User: The target is a nucleotidase from the Terrabacteria group.

Target sequence: MKGKKRFGIDIDGTVTSPESLVPFINEAFHIHLKYEDLTKYEITDVVDIPPETFNRWFIQSEPAIYEKSPIAEGAKEVLTKWADRFELYFISARASHLLKVTKNWFSRQQLKYHHIELIGTHHKVETAKKYDIDVFLEDKHDNAAAIAEELGIPVLLFDTPYNRDPVPKNVYRVKNWKEADEWIRRWAGTTG

Starting minibinder sequence: MYTFADYLDKLRELAKRPDIDTATLKEYQSMKLAVEILEENGYLELARQVQDVADEVKERHFN

Advisor: Every structure and binding outcome discussed here is computed, not measured.

User: For the binder mutant with A15V, L33E and N41M, which way does predicted binding move?

Advisor: The starting design has no reliable pose, so its contacts are unknown. Predicted binding improves, making this mutant the baseline. Binder Glu33 forms a salt bridge with target Arg56, binder Met41 rests against target Gln60, and binder Val15 makes no consistent contact. The swaps arrive together, so none earns individual credit.

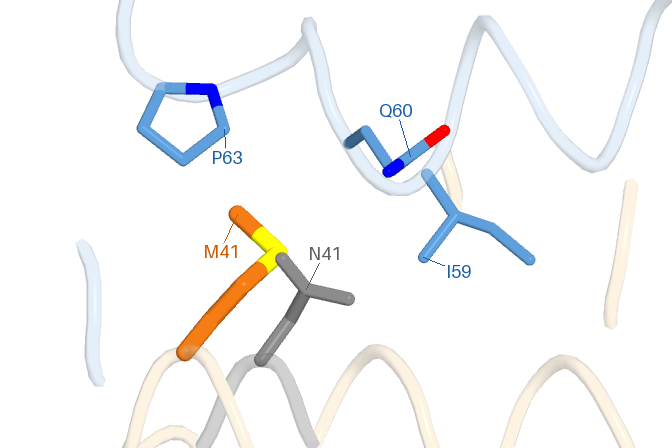
N41M near target Ile59, Gln60 and Pro63, with the old side chain gray, the new one orange and target residues blue. Here and below, any dashes link polar atoms that lie close in one sampled model; a bond that most other predictions lack is treated as absent in the text.

User: Does Y2N make a better or a worse binder?

Advisor: Binder Tyr2, in the opening loop, lies against target Ile43, Phe54 and Phe58 and hydrogen-bonds to target Asn55. The swap makes a far worse binder in the prediction, with no dependable pose. Asparagine is probably too small and polar to cover that hydrophobic patch, so tyrosine stays.

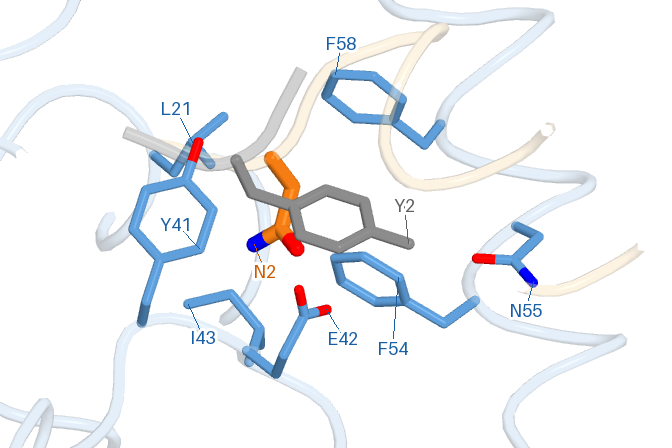
Y2N with target Ile43, Phe54, Asn55 and Phe58.

User: Is Y7L harmful or helpful to the complex?

Advisor: Tyr7, in the binder's first helix, contacts target Asn55 and Ile59. The swap is predicted to be harmful and is dropped. Leucine reaches the same residues, while binder Tyr2 trades its hydrogen bond to target Asn55 for others. The aromatic ring may support the local arrangement better.

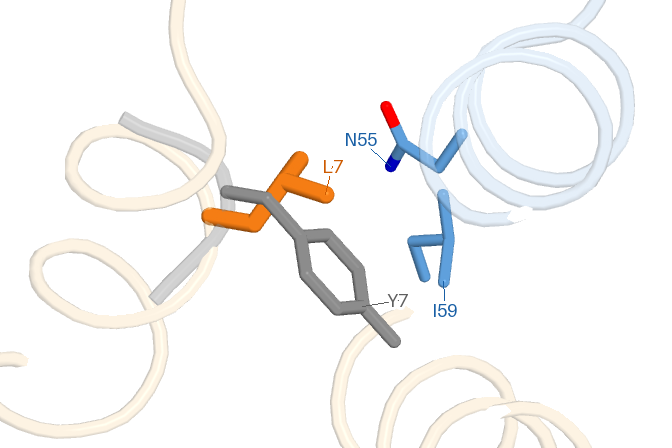
Y7L beside target Asn55 and Ile59.

User: Is E56K expected to make the binder weaker?

Advisor: Glu56, in the binder's third helix, has no lasting target contact. Predicted binding is stronger, in fact, and E56K joins the baseline. Lysine has no steady partner either, but binder Thr3, Phe4 and Ala5 gain contacts with target Asp12, Phe58 and Ala93, respectively, while binder Ile37 and Leu38 lose some packing. The benefit appears indirect.

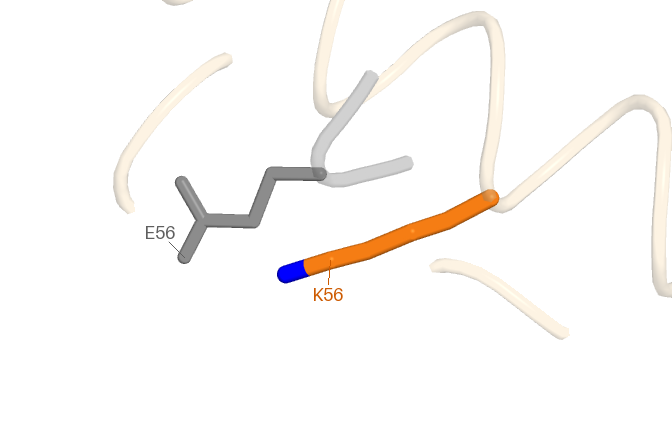
E56K, with the old binder laid onto the new pose and no target residue close enough to draw.

User: How does predicted affinity change with M1H and D6Q?

Advisor: Binder Met1 nestles among target Asp12, Gly13, Pro18, Ser20 and Leu21, its backbone hydrogen-bonding to target Asp12, Tyr41 and Asp139. Binder Asp6, in the first helix, hydrogen-bonds to target Tyr41 and His122 and pairs with target Lys140. Predicted affinity falls sharply, and the baseline stands. No reliable pose emerges. Losing the flexible hydrophobic side chain, the negative charge or both could be responsible.

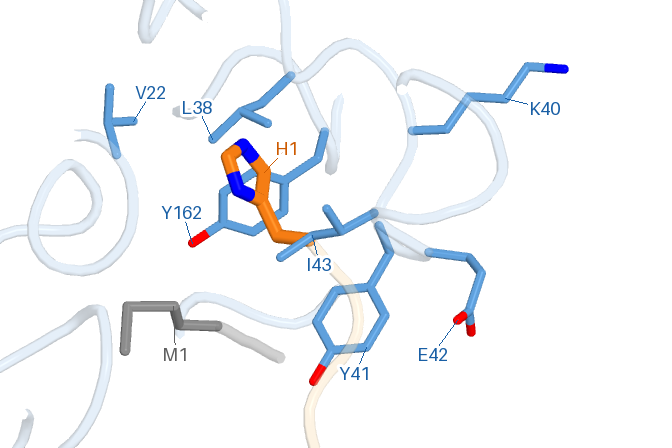
M1H laid onto the earlier design's pose, near target Tyr41, Glu42, Ile43 and Tyr162.

User: Does the E40P mutant lose modelled affinity?

Advisor: Glu40, in a binder loop, forms a salt bridge with target Arg56. The mutant gains predicted affinity and becomes the baseline. Proline makes no persistent contact, but binder Glu33 now pairs with target Arg56. Proline might steady the loop in this sequence context, though the contacts leave the cause open.

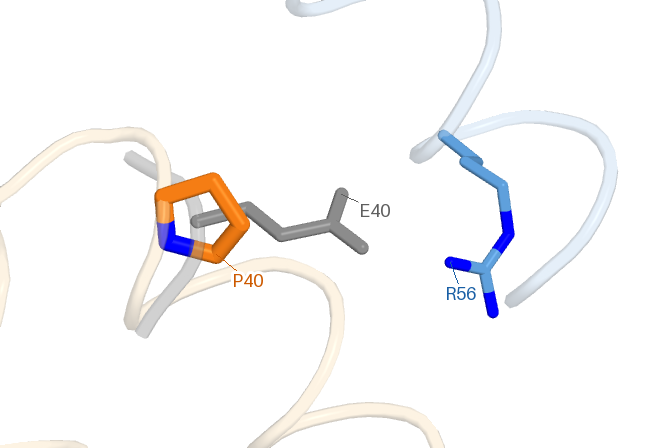
E40P beside target Arg56.

User: In which direction do T3S, D9E and K58E together move binding?

Advisor: Binder Thr3, in the opening loop, touches target Asp12. Binder Asp9, in the first helix, hydrogen-bonds to target Thr121 and the backbone of target His122. Binder Lys58, in the third helix, has no regular partner. Predicted binding deteriorates, so none is kept. Binder Ser3 hydrogen-bonds to target His122, binder Glu9 only grazes target His122 and His123, and binder Glu58 remains unengaged. Contacts with target Ala93, Gly120 and Arg56 are also lost, but no single swap can be blamed.

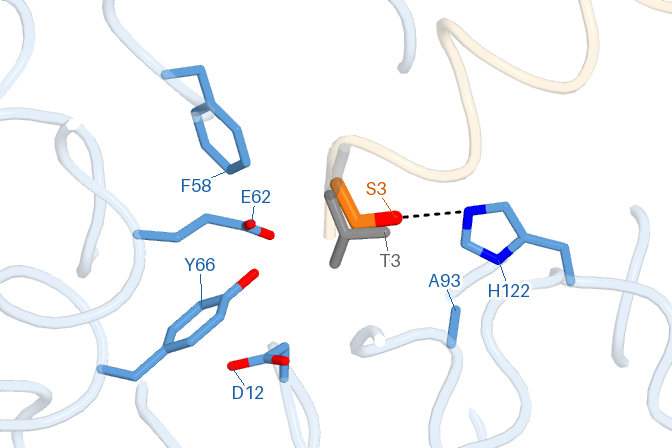
T3S with target Asp12, Ala93 and His122.

User: Is the binder better or worse with E33L and M41N?

Advisor: Binder Glu33, in the second helix, pairs with target Arg56 but presses against the like-charged target Glu52. Binder Met41, in a loop, touches target Ile59. The prediction is a better binder, so both starting residues return to the baseline. Binder Leu33 lies against target Glu52, and binder Asn41 keeps the contact with target Ile59. Relief of charge repulsion is plausible, though neither swap is isolated.

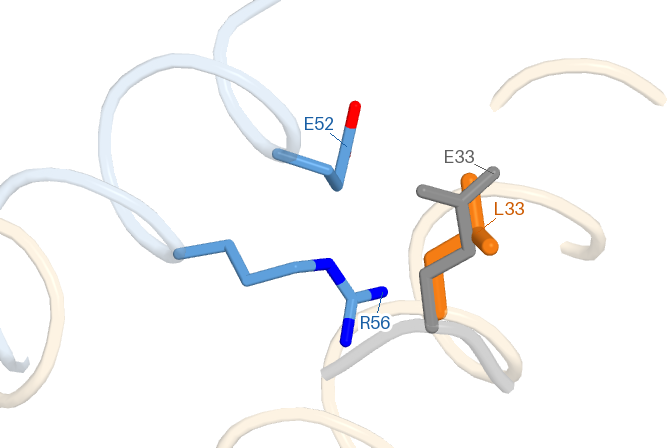
E33L beside target Glu52 and Arg56.

User: Does Q49E help or harm the complex?

Advisor: Gln49, in the binder's third helix, makes no sustained target contact. The swap is very harmful to the modelled complex and is discarded. Glutamate also lacks a partner, yet binder Tyr2 and Asp6 lose hydrogen bonds to target Tyr41. Local contacts do not explain this result.

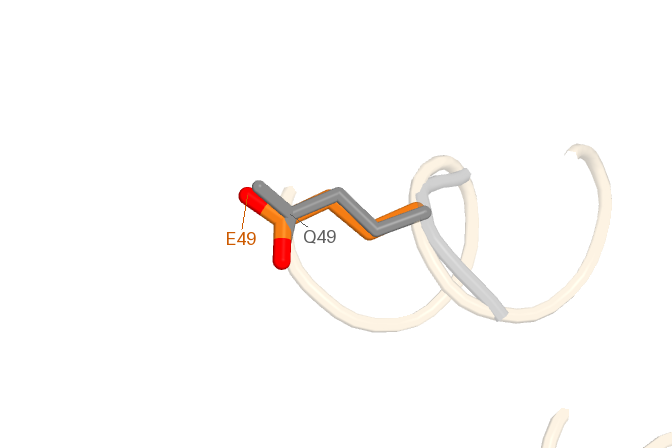
Q49E, with the old binder laid onto the new pose and no target residue within drawing range.

User: Would M1F with F4Y weaken computed binding?

Advisor: Binder Met1 sits among target Asp12, Pro18, Ser20 and Leu21, while binder Phe4, in the first helix, meets target Asn55, Phe58 and Ile59. Predicted binding is much weaker, and both swaps are dropped. Binder Phe1 occupies much the same site without touching target Pro18, and binder Tyr4 keeps the old partners. Binder Tyr2 and Asp6 lose hydrogen bonds to target Tyr41, suggesting that extra bulk at either swapped position disturbs the fit.

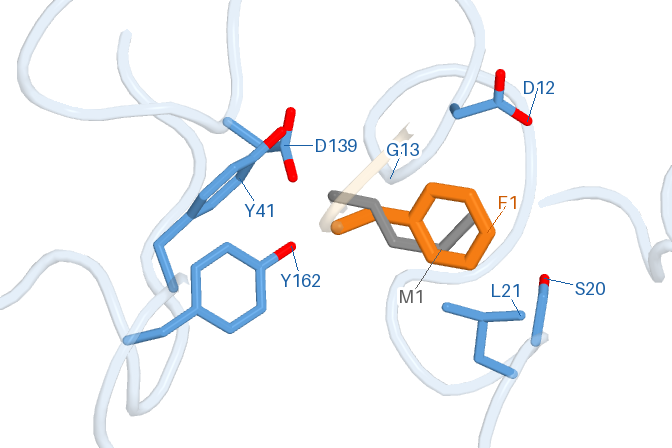
M1F among target Asp12, Gly13, Ser20 and Leu21.

User: What happens to predicted affinity with L8H?

Advisor: Leu8, in the binder's first helix, just brushes target Gly120. Predicted affinity falls steeply, so leucine stays. Histidine makes the same faint contact, but binder Tyr2 and Phe4 lose packing against target Glu42 and Asn55, respectively. Leucine may support this helix in a way the more polar histidine cannot.

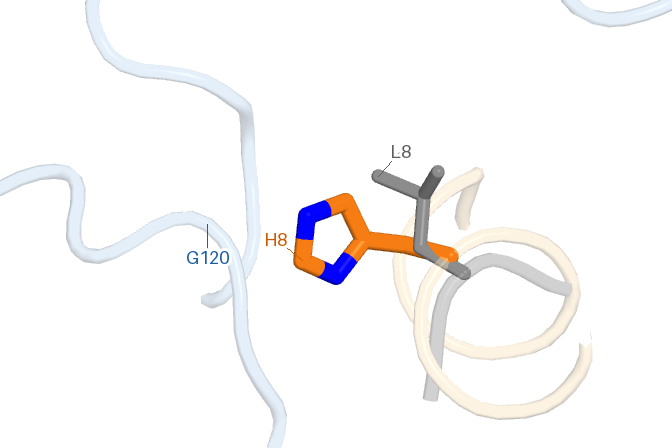
L8H beside target Gly120.

User: Is modelled affinity lost with T3L, D6V and Y43W?

Advisor: Binder Thr3 touches target Asp12 and hydrogen-bonds to target His122, and binder Asp6 engages target Tyr41, His122 and Lys140. Binder Tyr43, in a loop, skims target Ile59, Ala95 and His97. Much predicted affinity is lost, and the baseline is unchanged. The mutant has no trustworthy pose. Leucine and valine cannot supply the old side-chain hydrogen bonds, a likely cost, although tryptophan may contribute.

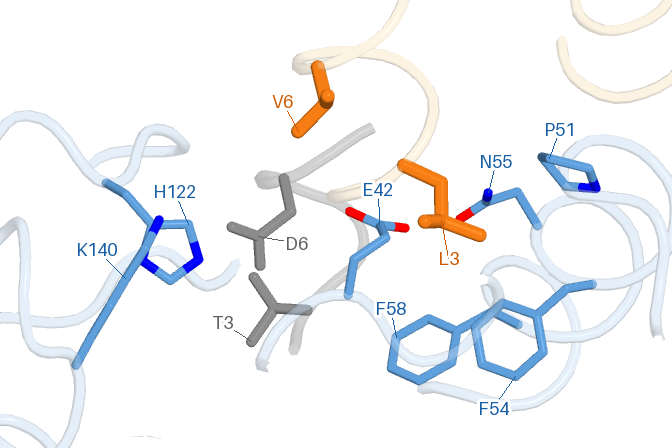
T3L and D6V laid onto the earlier design's pose, near target Glu42, Phe58, His122 and Lys140.

User: Which way does binding go with A5V and D6A?

Advisor: Binder Ala5, in the first helix, fits against target Ala93 and Thr121, while binder Asp6 bonds with target Tyr41, His122 and Lys140. Predicted binding deteriorates greatly, and neither swap is retained. The pose shifts: binder Val5 additionally reaches target His122, binder Ala6 merely grazes target Glu42, and binder Met1 leaves target Asp12. Lost polar bonds, crowding by valine or both may be responsible.

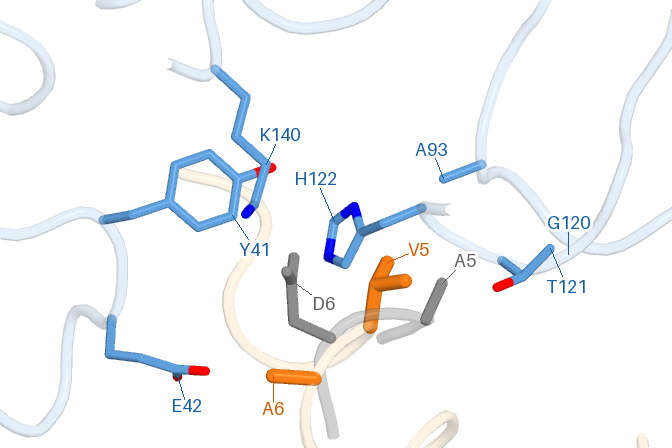
A5V and D6A with target Tyr41, Ala93, Thr121, His122 and Lys140.

User: Do T3W, A5N and N41Y give a better or a worse binder?

Advisor: Binder Thr3 contacts target Asp12 and His122, binder Ala5 meets target Ala93 and Thr121, and binder Asn41 touches target Ile59. A far worse binder is predicted, with no credible placement, so the baseline remains. All three replacements are larger and might overcrowd the interface, but their effects cannot be separated.

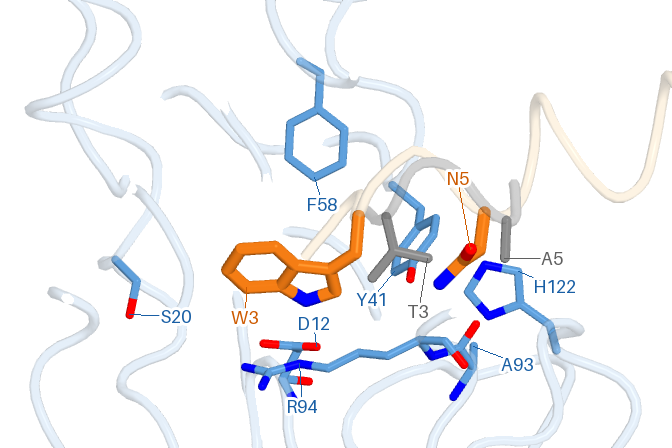
T3W and A5N with target Asp12, Phe58, Ala93 and His122.

User: Is P40E helpful or harmful?

Advisor: Pro40, in a binder loop, has no stable target contact. The swap is predicted to be roughly neutral, and proline stays. Glutamate restores the salt bridge to target Arg56 without a net benefit. Proline's earlier advantage may have depended on binder Glu33 or Met41, both since replaced.

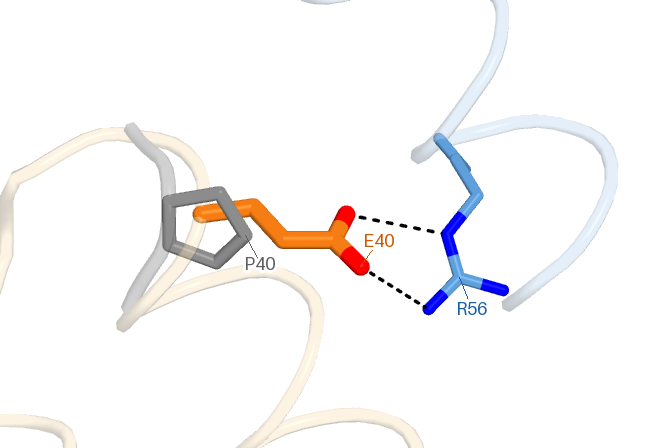
P40E beside target Arg56.

User: Is A5G expected to make a weaker binder?

Advisor: Binder Ala5 sets its methyl group against target Ala93 and Thr121. Predicted binding is far weaker, so alanine stays. Glycine holds no lasting contact, and binder Tyr2 and Asp6 lose their hydrogen bonds to target Tyr41. Removing the methyl probably leaves a gap, and glycine may also loosen the helix.

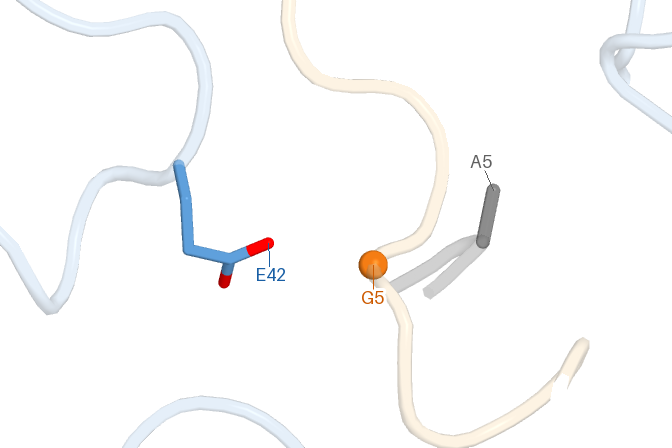
A5G near target Glu42, with the old binder laid onto the new pose.

User: How does predicted affinity respond to D9E alone?

Advisor: Binder Asp9 hydrogen-bonds to target Thr121 and the backbone of target His122. Predicted affinity holds about steady, and the baseline keeps aspartate. The longer glutamate only brushes target His122 and His123, so those bonds seem dispensable. This points toward T3S, K58E or the combination as the cost in the earlier mutant containing D9E, although its baseline differs.

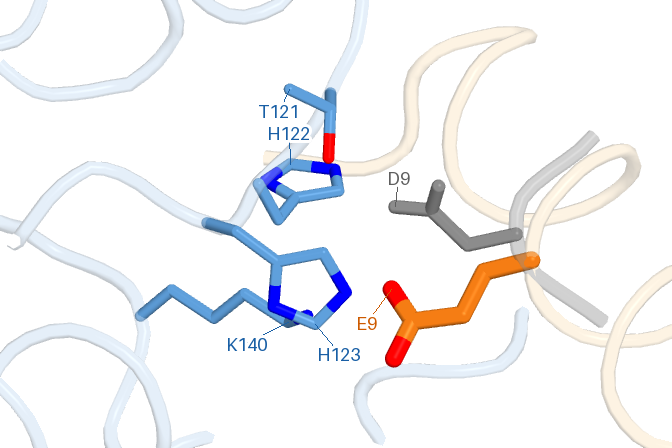
D9E with target Thr121, His122, His123 and Lys140.

User: Does the D9P mutant lose computed affinity?

Advisor: This swap replaces the same binder Asp9, which sits against target Thr121 and bonds to it and to target His122. A great deal of predicted affinity is lost, and the swap is dropped. No reliable pose remains. Since glutamate is tolerated without those bonds, the likelier cause is proline disrupting the binder's first helix.

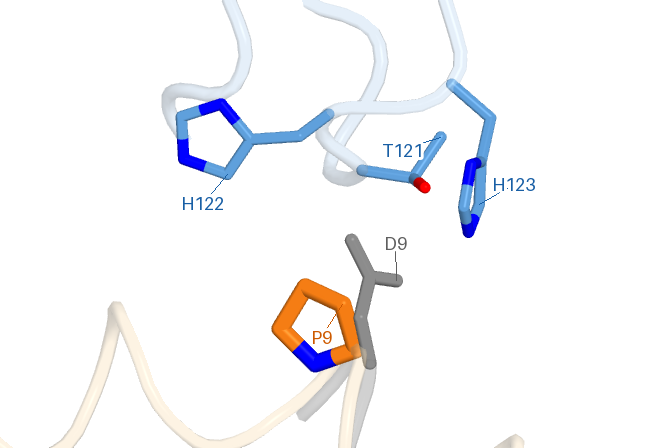
D9P laid onto the earlier design's pose, near target Thr121, His122 and His123.

User: Which design is best overall?

Advisor: The best is the baseline reached with E33L and M41N: MYTFADYLDKLRELVKRPDIDTATLKEYQSMKLAVEILEPNGYLELARQVQDVADKVKERHFN

It is predicted to bind far better than the start, with a confidently modelled interface. It differs by A15V, E40P and E56K, none of which steadily touches the target, so their effect seems indirect.

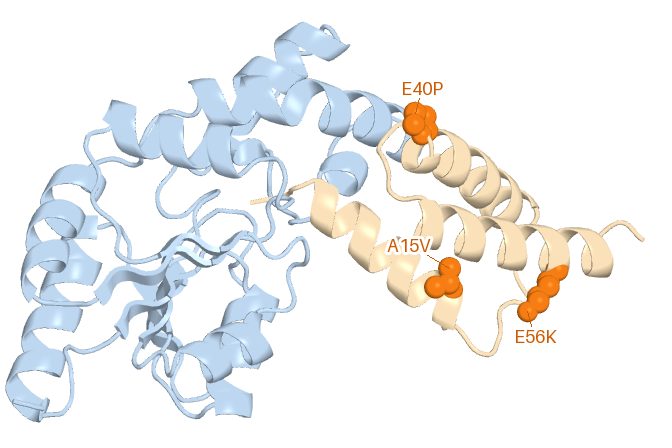
The whole final complex, with the target pale blue, the binder pale orange and the side chains that differ from the start as orange spheres.

User: What does this target want from a binder?

Advisor: The predictions favor an interface carried by the binder's opening loop and first helix. Flexible, hydrophobic binder Met1 fits beside target Pro18 and Leu21, while aromatic binder Tyr2, Phe4 and Tyr7 together cover target Ile43, Phe54, Asn55, Phe58 and Ile59. Small, polar binder Thr3 bonds to target His122, compact binder Ala5 meets target Ala93 and Thr121, and acidic binder Asp6 engages target Tyr41, His122 and Lys140. The evidence for binder positions 1, 3, 4 and 6 comes only from combined swaps, as does the preference for uncharged binder Leu33 beside target Glu52.

The predictions tolerate either acidic residue at binder position 9. They disfavor proline there, glycine at binder position 5, losing the aromatic rings, and replacing binder Leu8 with histidine or binder Gln49 with glutamate, even though those two residues have little or no contact with the target.